Engineer: The surface this nanobody covers is a mostly helical patch, with both charged and nonpolar side chains, on rosmarinate synthase-like isoform X1 from Salvia hispanica.

The target sequence is: MKTRVIESTMVKPMEETPSGCVWLSNIDLVLPETHHTRCIYFYRCDGGASFFDTAALKAALSRTLVEFYPYAGRLRRDDNGRIEINCNGEGVSFVEVECDGALDDLGDFCIPRPDLSLAPTVDYSKGISTFLPFLVKLTRFKCSGATLGFAGEHHTTDGISGNNFINTWSAIARGLTTVPPASC

The starting nanobody, our first parent sequence, is: QVQLVESGGGLVQAGGSLRLSCAVSGRTSRFASMGWFRQAPGKEREFVATIRWRIGLALYADSVKGRFTISRDTAKNMVFLQMNSLKIEDTALYYCAVLEKPTYHGYISVEDVKYWGQGTQVTVSS

Backbone model:
Amino acid sequence: MKTRVIESTMVKPMEETPSGCVWLSNIDLVLPETHHTRCIYFYRCDGGASFFDTAALKAALSRTLVEFYPYAGRLRRDDNGRIEINCNGEGVSFVEVECDGALDDLGDFCIPRPDLSLAPTVDYSKGISTFLPFLVKLTRFKCSGATLGFAGEHHTTDGISGNNFINTWSAIARGLTTVPPASC
Amino acid sequence: QVQLVESGGGLVQAGGSLRLSCAVSGRTSRFASMGWFRQAPGKEREFVATIRWRIGLALYADSVKGRFTISRDTAKNMVFLQMNSLKIEDTALYYCAVLEKPTYHGYISVEDVKYWGQGTQVTVSS
């Protein structure tokens, strides 16, 4: 299967948010410092013109980030080496991709597909200040299917409940566009 | 200091409607949610509805879902509760509440409330 980037956007909070640094981790030595947790949600469409509308998903994300504003910030280390987020409102990476295959061609969703990257990729080679706390990849398939892939920096999503973030985003998005039940 | 002033309570027949209002005054730019709790005679104060202040997302107790609607006006610092299809069991003293933390799920304890109003009585008759 081949993919093509439709659009890449930095989604910012829709309103001004508190600035300053937020301390993230009290559990430093057990977990790798440079890892992102990845999750992929699978969505089937039963039709309809407003299925999983990209503009609506971005608007919902932008609104969610008003409350979860550290996710829109950037990582750094303080003078003591502790990881913190500079809450500067620079945004969350949102990439929309089109795949030339159908969602049903993926087969069992529980089996990894190394030839198809459904989660955002993160480059760790340039230091902590260069990679984002949270990234989103929307992949659109033929025959009305889509996936949402997430990459969340582990300290960020553990320290600022990643489940509450995703659930808040989903709730707002369901008010703006058709979001079918997800398969994980 | 934060003050919460409720209004809109009263006597209504079963099946009727009421709209409660709560005005917030004082130095509170940091609350994350506002909501409504209620206390019937002889019972503990219980959660009714909350709204996340900045994003407007609402959460309801199961007993009022589909009948009650919480809303807010951030410019006027007000929160509202539209109560439709009222039942005798809805008879209670209704309290406006300010919470400093966002409300993500329906298990909202009275201990999570930072500031309370004085309450407004709602009485539903048959």
């Amino acid at each position: 299967m081949k993919t093509r980037v439709i659009e890449s956007t930095m989604v910012k909070p829709m309103e001004e948010t508190p600035s300053g640094c937020v301390w993230l981790s009290n559990i430093d030595l057990v977990l790798p410092e440079t890892h992102h947790t990845r999750c992929i949600y699978f969505y089937r469409c039963d039709g309809g013109a407003s299925f999983f509308d990209t503009a609506a998903l971005k608007a919902a994300l932008s609104r969610t980030l008003v409350e979860f504003y550290p996710y829109a910030g950037r990582l750094r280390r303080d003078d003591n080496g502790r990881i913190e987020i500079n809450c500067n409102g620079e945004g969350v990476s949102f990439v929309e991709v089109e795949c030339d295959g159908a969602l049903d061609d993926l087969g069992d969703f529980c089996i990894p597909r190394p030839d198809l990257s459904l989660a955002p990729t993160v480059d760790y080679s340039k230091g902590i200040s260069t990679f984002l706390p949270f990234l989103v990849k929307l992949t659109r398939f033929k025959c009305s299917g889509a996936t949402l892939g997430f990459a969340g920096e582990h300290h960020t999503t553990d320290g600022i409940s990643g489940n509450n973030f995703i659930n808040t985003w989903s709730a707002i998005a369901r008010g703006l566009t058709t979001v079918p039940p997800a398969s994980c | 200091q934060v003050q919460l002033v409720e209004s809109g309570g009263g006597l209504v027949q079963a099946g009727g409607s009421l709209r409660l209002s709560c005005a917030v005054s004082g130095r509170t730019s940091r609350f994350a949610s506002m909501g409504w709790f209620r206390q019937a005679p002889g019972k503990e104060r219980e959660f009714v509805a909350t709204i996340r202040w900045r994003i407007g997302l609402a959460l309801y107790a199961d007993s009022v879902k589909g009948r009650f609607t919480i809303s807010r006006d951030t410019a006027k610092n007000m929160v509202f509760l539209q109560m439709n299809s009222l039942k005798i069991e809805d008879t209670a003293l209704y309290y406006c509440a300010v919470l400093e933390k966002p409300t993500y799920h329906g298990y909202i304890s009275v201990e999570d409330v930072k500031y309370w109003g004085q309450g407004t009585q709602v009485t539903v008759s048959s």

Analyst: Every structure here is computed, and each outcome comes from comparing modelled interfaces, with nothing measured. Residues are numbered sequentially along each chain, without an antibody numbering scheme.

Engineer: What does the swap L57F do?

Analyst: Binder Leu57, in CDR2, rests against target Ala171. Phenylalanine is predicted to weaken binding greatly, and the variant has no reliable placement on the target. A rigid aromatic ring may be too bulky to lie against that helix.

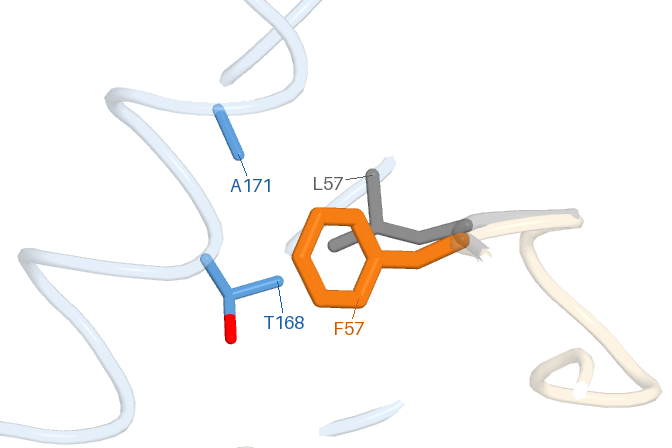
L57F is shown with the old side chain in gray, the new one in orange, and target Thr168 and Ala171 in blue. In every panel, a dashed line is a polar contact in that particular model; the text counts only contacts that most of the models share.

Engineer: And R54S/G56F, in the same loop?

Analyst: Binder Arg54 forms a salt bridge with target Glu15, hydrogen bonds to the Glu16 backbone and leans on Val66. Binder Gly56 grazes target Arg63. Predicted binding is sharply reduced, leaving the orientation uncertain. Serine lacks arginine's reach and charge, and phenylalanine may crowd the loop, so either could be responsible.

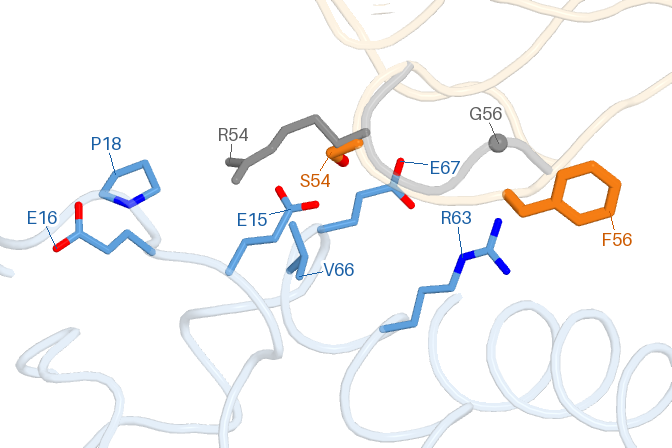
R54S/G56F appears with target Glu15, Glu16, Arg63 and Val66.

Engineer: What about P102E/Y104V in CDR3?

Analyst: Binder Pro102 sits against target Glu67, and binder Tyr104 against target Phe68 and Asn164. The modelled interface deteriorates severely, with no dependable contacts to read. The new glutamate could repel Glu67, while valine offers less surface than tyrosine, but the effects aren't separated here.

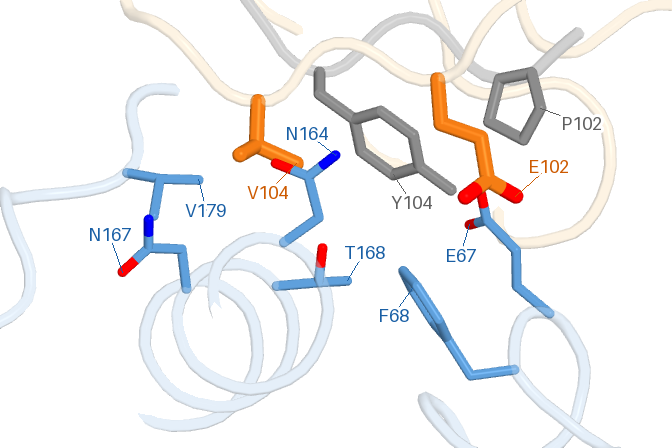
P102E/Y104V is drawn with target Glu67, Phe68 and Asn164.

Engineer: How does R54Y/G56D fare?

Analyst: It replaces the binder's salt bridge partner for target Glu15, and the glycine beside target Arg63. The pair is predicted to diminish binding greatly, and no clear docking position emerges. Tyrosine is large but neutral, and aspartate adds negative charge near an acidic patch, either of which might matter.

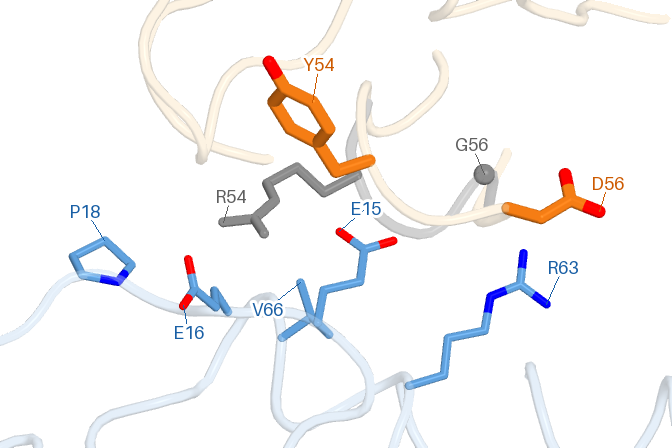
R54Y/G56D is shown alongside target Glu15, Glu16, Arg63 and Val66.

Engineer: What happens with T103Y?

Analyst: Binder Thr103, in CDR3, has no consistent contact with the target. Predicted binding is reduced, and the variant can't be placed with confidence. The contacts don't explain this result.

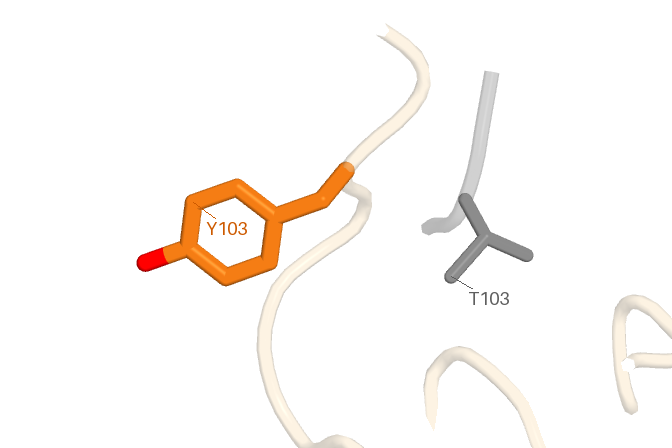
This close-up shows T103Y in the binder.

Engineer: And R54K?

Analyst: This changes only the binder arginine that reaches target Glu15, Glu16 and Val66. Lysine is predicted to weaken binding substantially, with no trustworthy arrangement of the complex. Positive charge alone therefore seems insufficient. Arginine's longer reach and flat guanidinium group, which can donate several hydrogen bonds, probably matter.

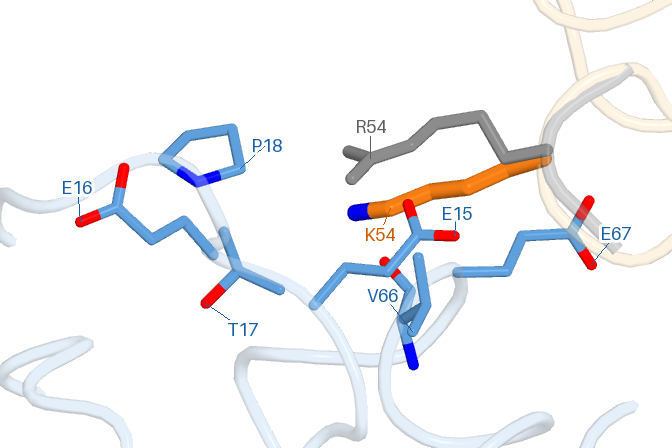
R54K appears with target Glu15, Glu16, Pro18 and Val66.

Engineer: What does P102K do?

Analyst: It removes the binder proline lying against target Glu67. The modelled interface deteriorates badly, and the binder's position becomes uncertain. Lysine could in principle pair with that glutamate, so proline's compact shape or its restraint on the backbone likely counts for more than complementary charge.

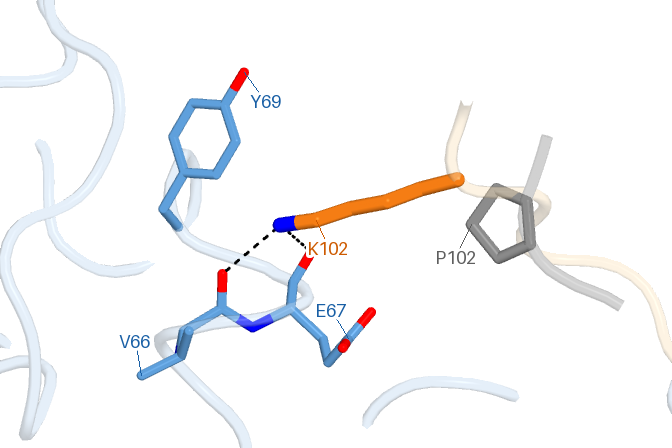
P102K is drawn with target Val66, Glu67 and Tyr69.

Engineer: How about Y104N?

Analyst: Binder Tyr104 touches target Phe68 and Asn164. With asparagine, predicted binding is greatly reduced and no convincing complex forms. Asparagine can hydrogen bond but, like the earlier valine, lacks a broad ring, which suggests that packing surface matters here.

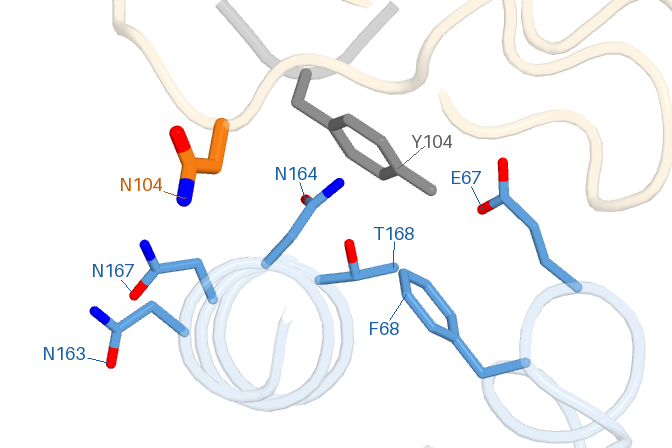
Y104N is shown with target Phe68, Asn164, Asn167 and Thr168.

Engineer: What happens with F31I/R52L?

Analyst: Binder Phe31, in CDR1, makes no lasting target contact. Binder Arg52, in CDR2, forms a salt bridge with target Glu67 and both hydrogen bonds to and presses against Thr168. The pair is predicted to strengthen binding, so this variant becomes the parent sequence.

Leu52 rests against the same target residues, Ile31 still has no steady partner, and the nanobody shifts. Binder Arg54 gains packing against target Pro18 and Glu67, plus a backbone hydrogen bond to Glu67, while binder Tyr104 loses its packing against target Phe68 and Asn164. The shorter leucine may let CDR2 settle more snugly, although neither swap can be credited alone.

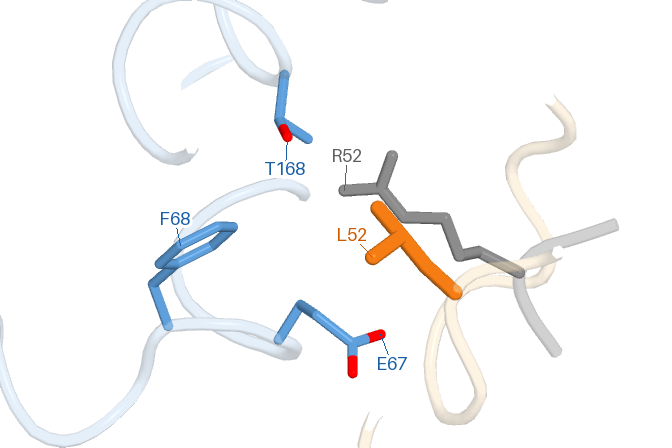
R52L appears with target Glu67, Phe68 and Thr168.

Engineer: From that parent sequence, what does L52I/K101E do?

Analyst: Binder Leu52 lies against target Glu67 and Thr168, while Lys101 in CDR3 just brushes target Gly159. The variant is predicted to diminish binding sharply, and its placement is unresolved. Isoleucine branches nearer the backbone and may fit poorly, but the charge reversal could also be the cause.

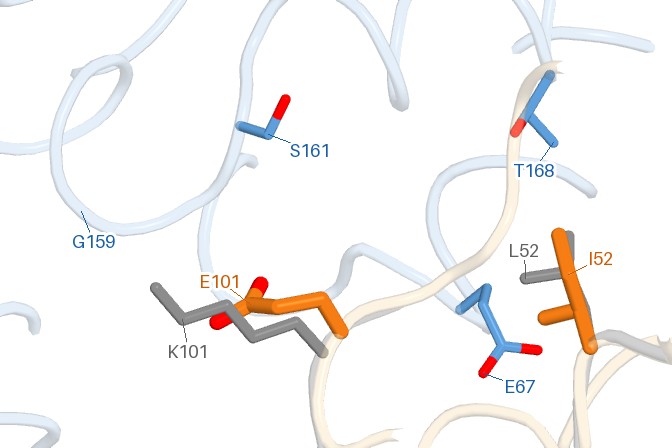
L52I/K101E is drawn with target Glu67, Gly159, Ser161 and Thr168.

Engineer: And L52I/P102T?

Analyst: Along with that same leucine, this replaces binder Pro102, which now touches target Glu67 and Phe68 and makes a backbone hydrogen bond to Asn164. The modelled interface deteriorates greatly, with no reliable new contacts. Threonine may loosen CDR3, though the isoleucine shared with the previous variant could be enough.

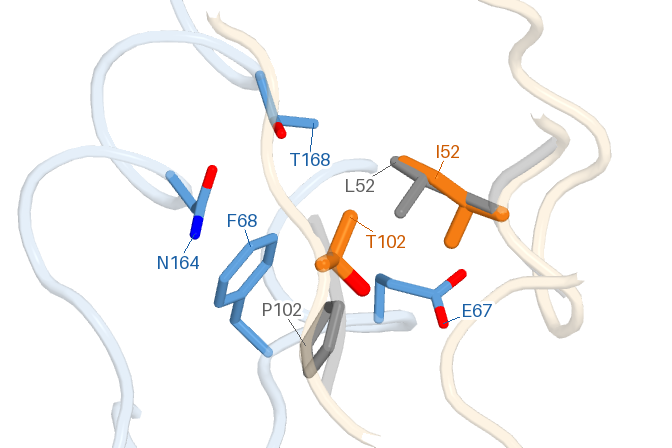
L52I/P102T is shown with target Glu67, Phe68, Asn164 and Thr168.

Engineer: What about L52Y/P102G?

Analyst: Both outgoing binder residues lean on target Glu67, with the leucine also on Thr168 and the proline also engaging Phe68 and Asn164. Predicted binding is severely reduced, and the docking is ambiguous. Tyrosine may overfill leucine's space, while glycine removes the proline ring and frees the backbone. Their shares can't be told apart.

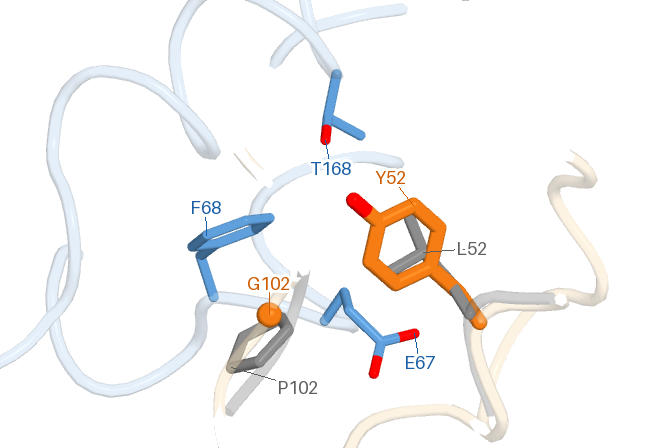
L52Y/P102G appears with target Glu67, Phe68 and Thr168.

Engineer: How does T103Y fare in the current parent sequence?

Analyst: Binder Thr103 now lightly touches target Asn164. The swap is again predicted to weaken binding, so it is dropped. Tyr103 does pack against target Phe68 and Asn164, and the nanobody moves, bringing its Leu57 onto target Thr177, Thr178 and Val179. However, binder Leu52 loses target Thr168, and binder Arg54 loses target Pro18 and its backbone hydrogen bond to Glu67. The new contacts seem not to repay that disturbance of CDR2.

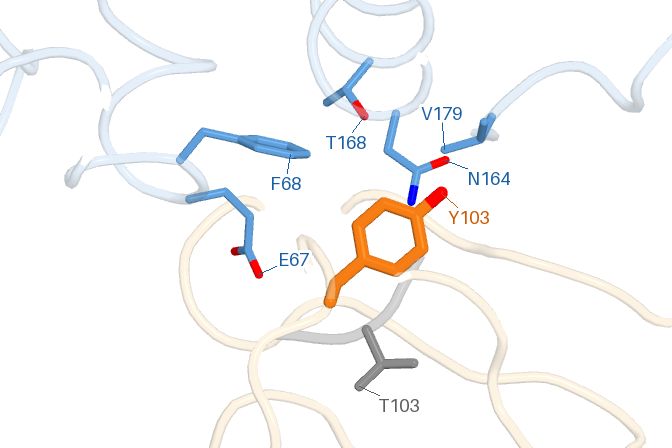
T103Y is drawn with target Phe68, Asn164, Thr168 and Val179.

Engineer: What does Y107G do?

Analyst: Binder Tyr107, in CDR3, has no persistent contact with the target. The modelled interface improves, and the swap joins F31I/R52L in the parent sequence. Gly107 has no steady partner either, so contacts don't explain the gain. Removing bulk or freeing the backbone might help the loop settle.

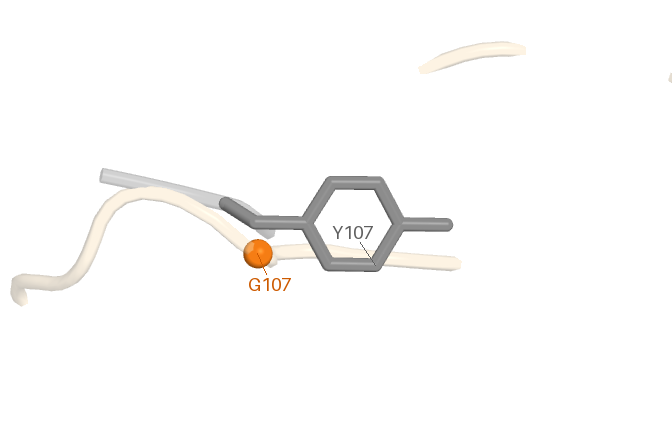
This close-up shows Y107G in the binder.

Engineer: And P102Q/T103S?

Analyst: Binder Pro102 still engages target Glu67, Phe68 and Asn164, and binder Thr103 skims Asn164. Together the swaps are predicted to diminish binding greatly, leaving no well-defined complex. Losing proline is the likelier cause, given the other variants at that position, but serine may contribute.

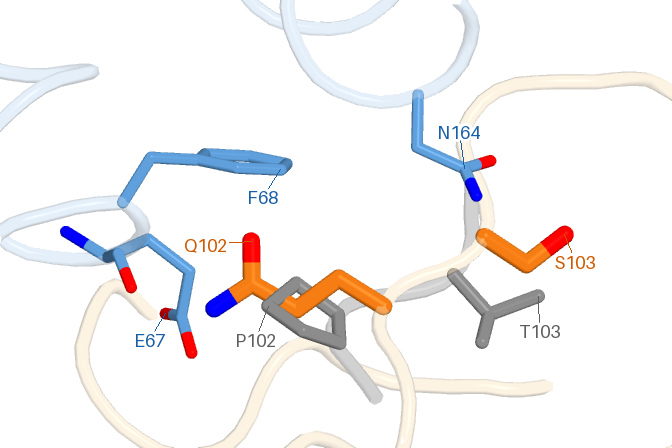
P102Q/T103S is shown with target Glu67, Phe68 and Asn164.

Engineer: What happens with W53K/I55W?

Analyst: In CDR2, Trp53 has only a glancing contact with target Glu67. Binder Ile55 makes backbone hydrogen bonds to target Arg63 and Glu67 and nestles against Val66 and Glu67. Predicted binding is much reduced, with no credible placement. A bulky tryptophan at 55 could push those hydrogen bonds apart, or Trp53 may be needed to support the loop.

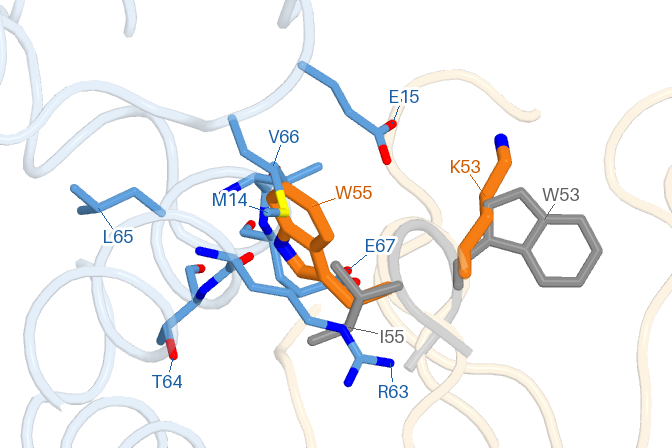
W53K/I55W appears with target Arg63, Val66 and Glu67.

Engineer: Which design comes out best overall?

Analyst: The one carrying F31I/R52L/Y107G. Its predicted binding is greatly improved over the start, though confidence in the modelled interface is only moderate.

Its sequence is: QVQLVESGGGLVQAGGSLRLSCAVSGRTSRIASMGWFRQAPGKEREFVATILWRIGLALYADSVKGRFTISRDTAKNMVFLQMNSLKIEDTALYYCAVLEKPTYHGGISVEDVKYWGQGTQVTVSS

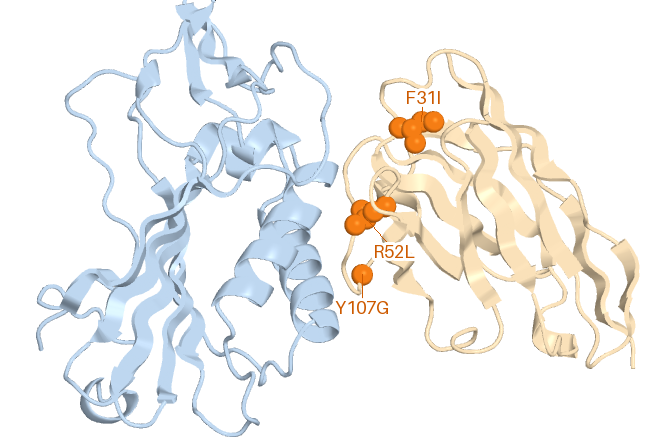
The whole final complex shows the target in pale blue and the binder in pale orange, with side chains that differ from the start as orange spheres.

Engineer: So what does this target want from a binder?

Analyst: The predictions favor close packing and backbone hydrogen bonds around target Glu67 and the helical stretch from Asn164 to Ile172. In the binder's CDR2, they favor leucine at 52 against target Glu67 and Thr168, and a moderately sized aliphatic side chain at 57, where leucine ends up against target Thr168 and Ile172. Binder Ile55 supplies packing and backbone bonds, though its role is never isolated. Position 54 favors arginine, even over lysine. In the final model it lies along target Pro18, Val66 and Glu67, so its value may extend beyond the starting salt bridge.

In CDR3, the predictions favor proline at 102 against target Glu67 and Phe68, and a broad side chain at 104. Tyrosine there ends up against target Asn167, Thr168 and Ala171, with backbone hydrogen bonds to Asn164 and Asn167. Threonine is preferred to tyrosine at binder position 103, and glycine to tyrosine at 107.

They disfavor replacing binder Arg54 or Pro102, shrinking Tyr104, or putting phenylalanine at 57. Aromatics at 52, 55 and 56, isoleucine at 52 and added acidic residues also look unfavorable, although that evidence comes only from paired swaps.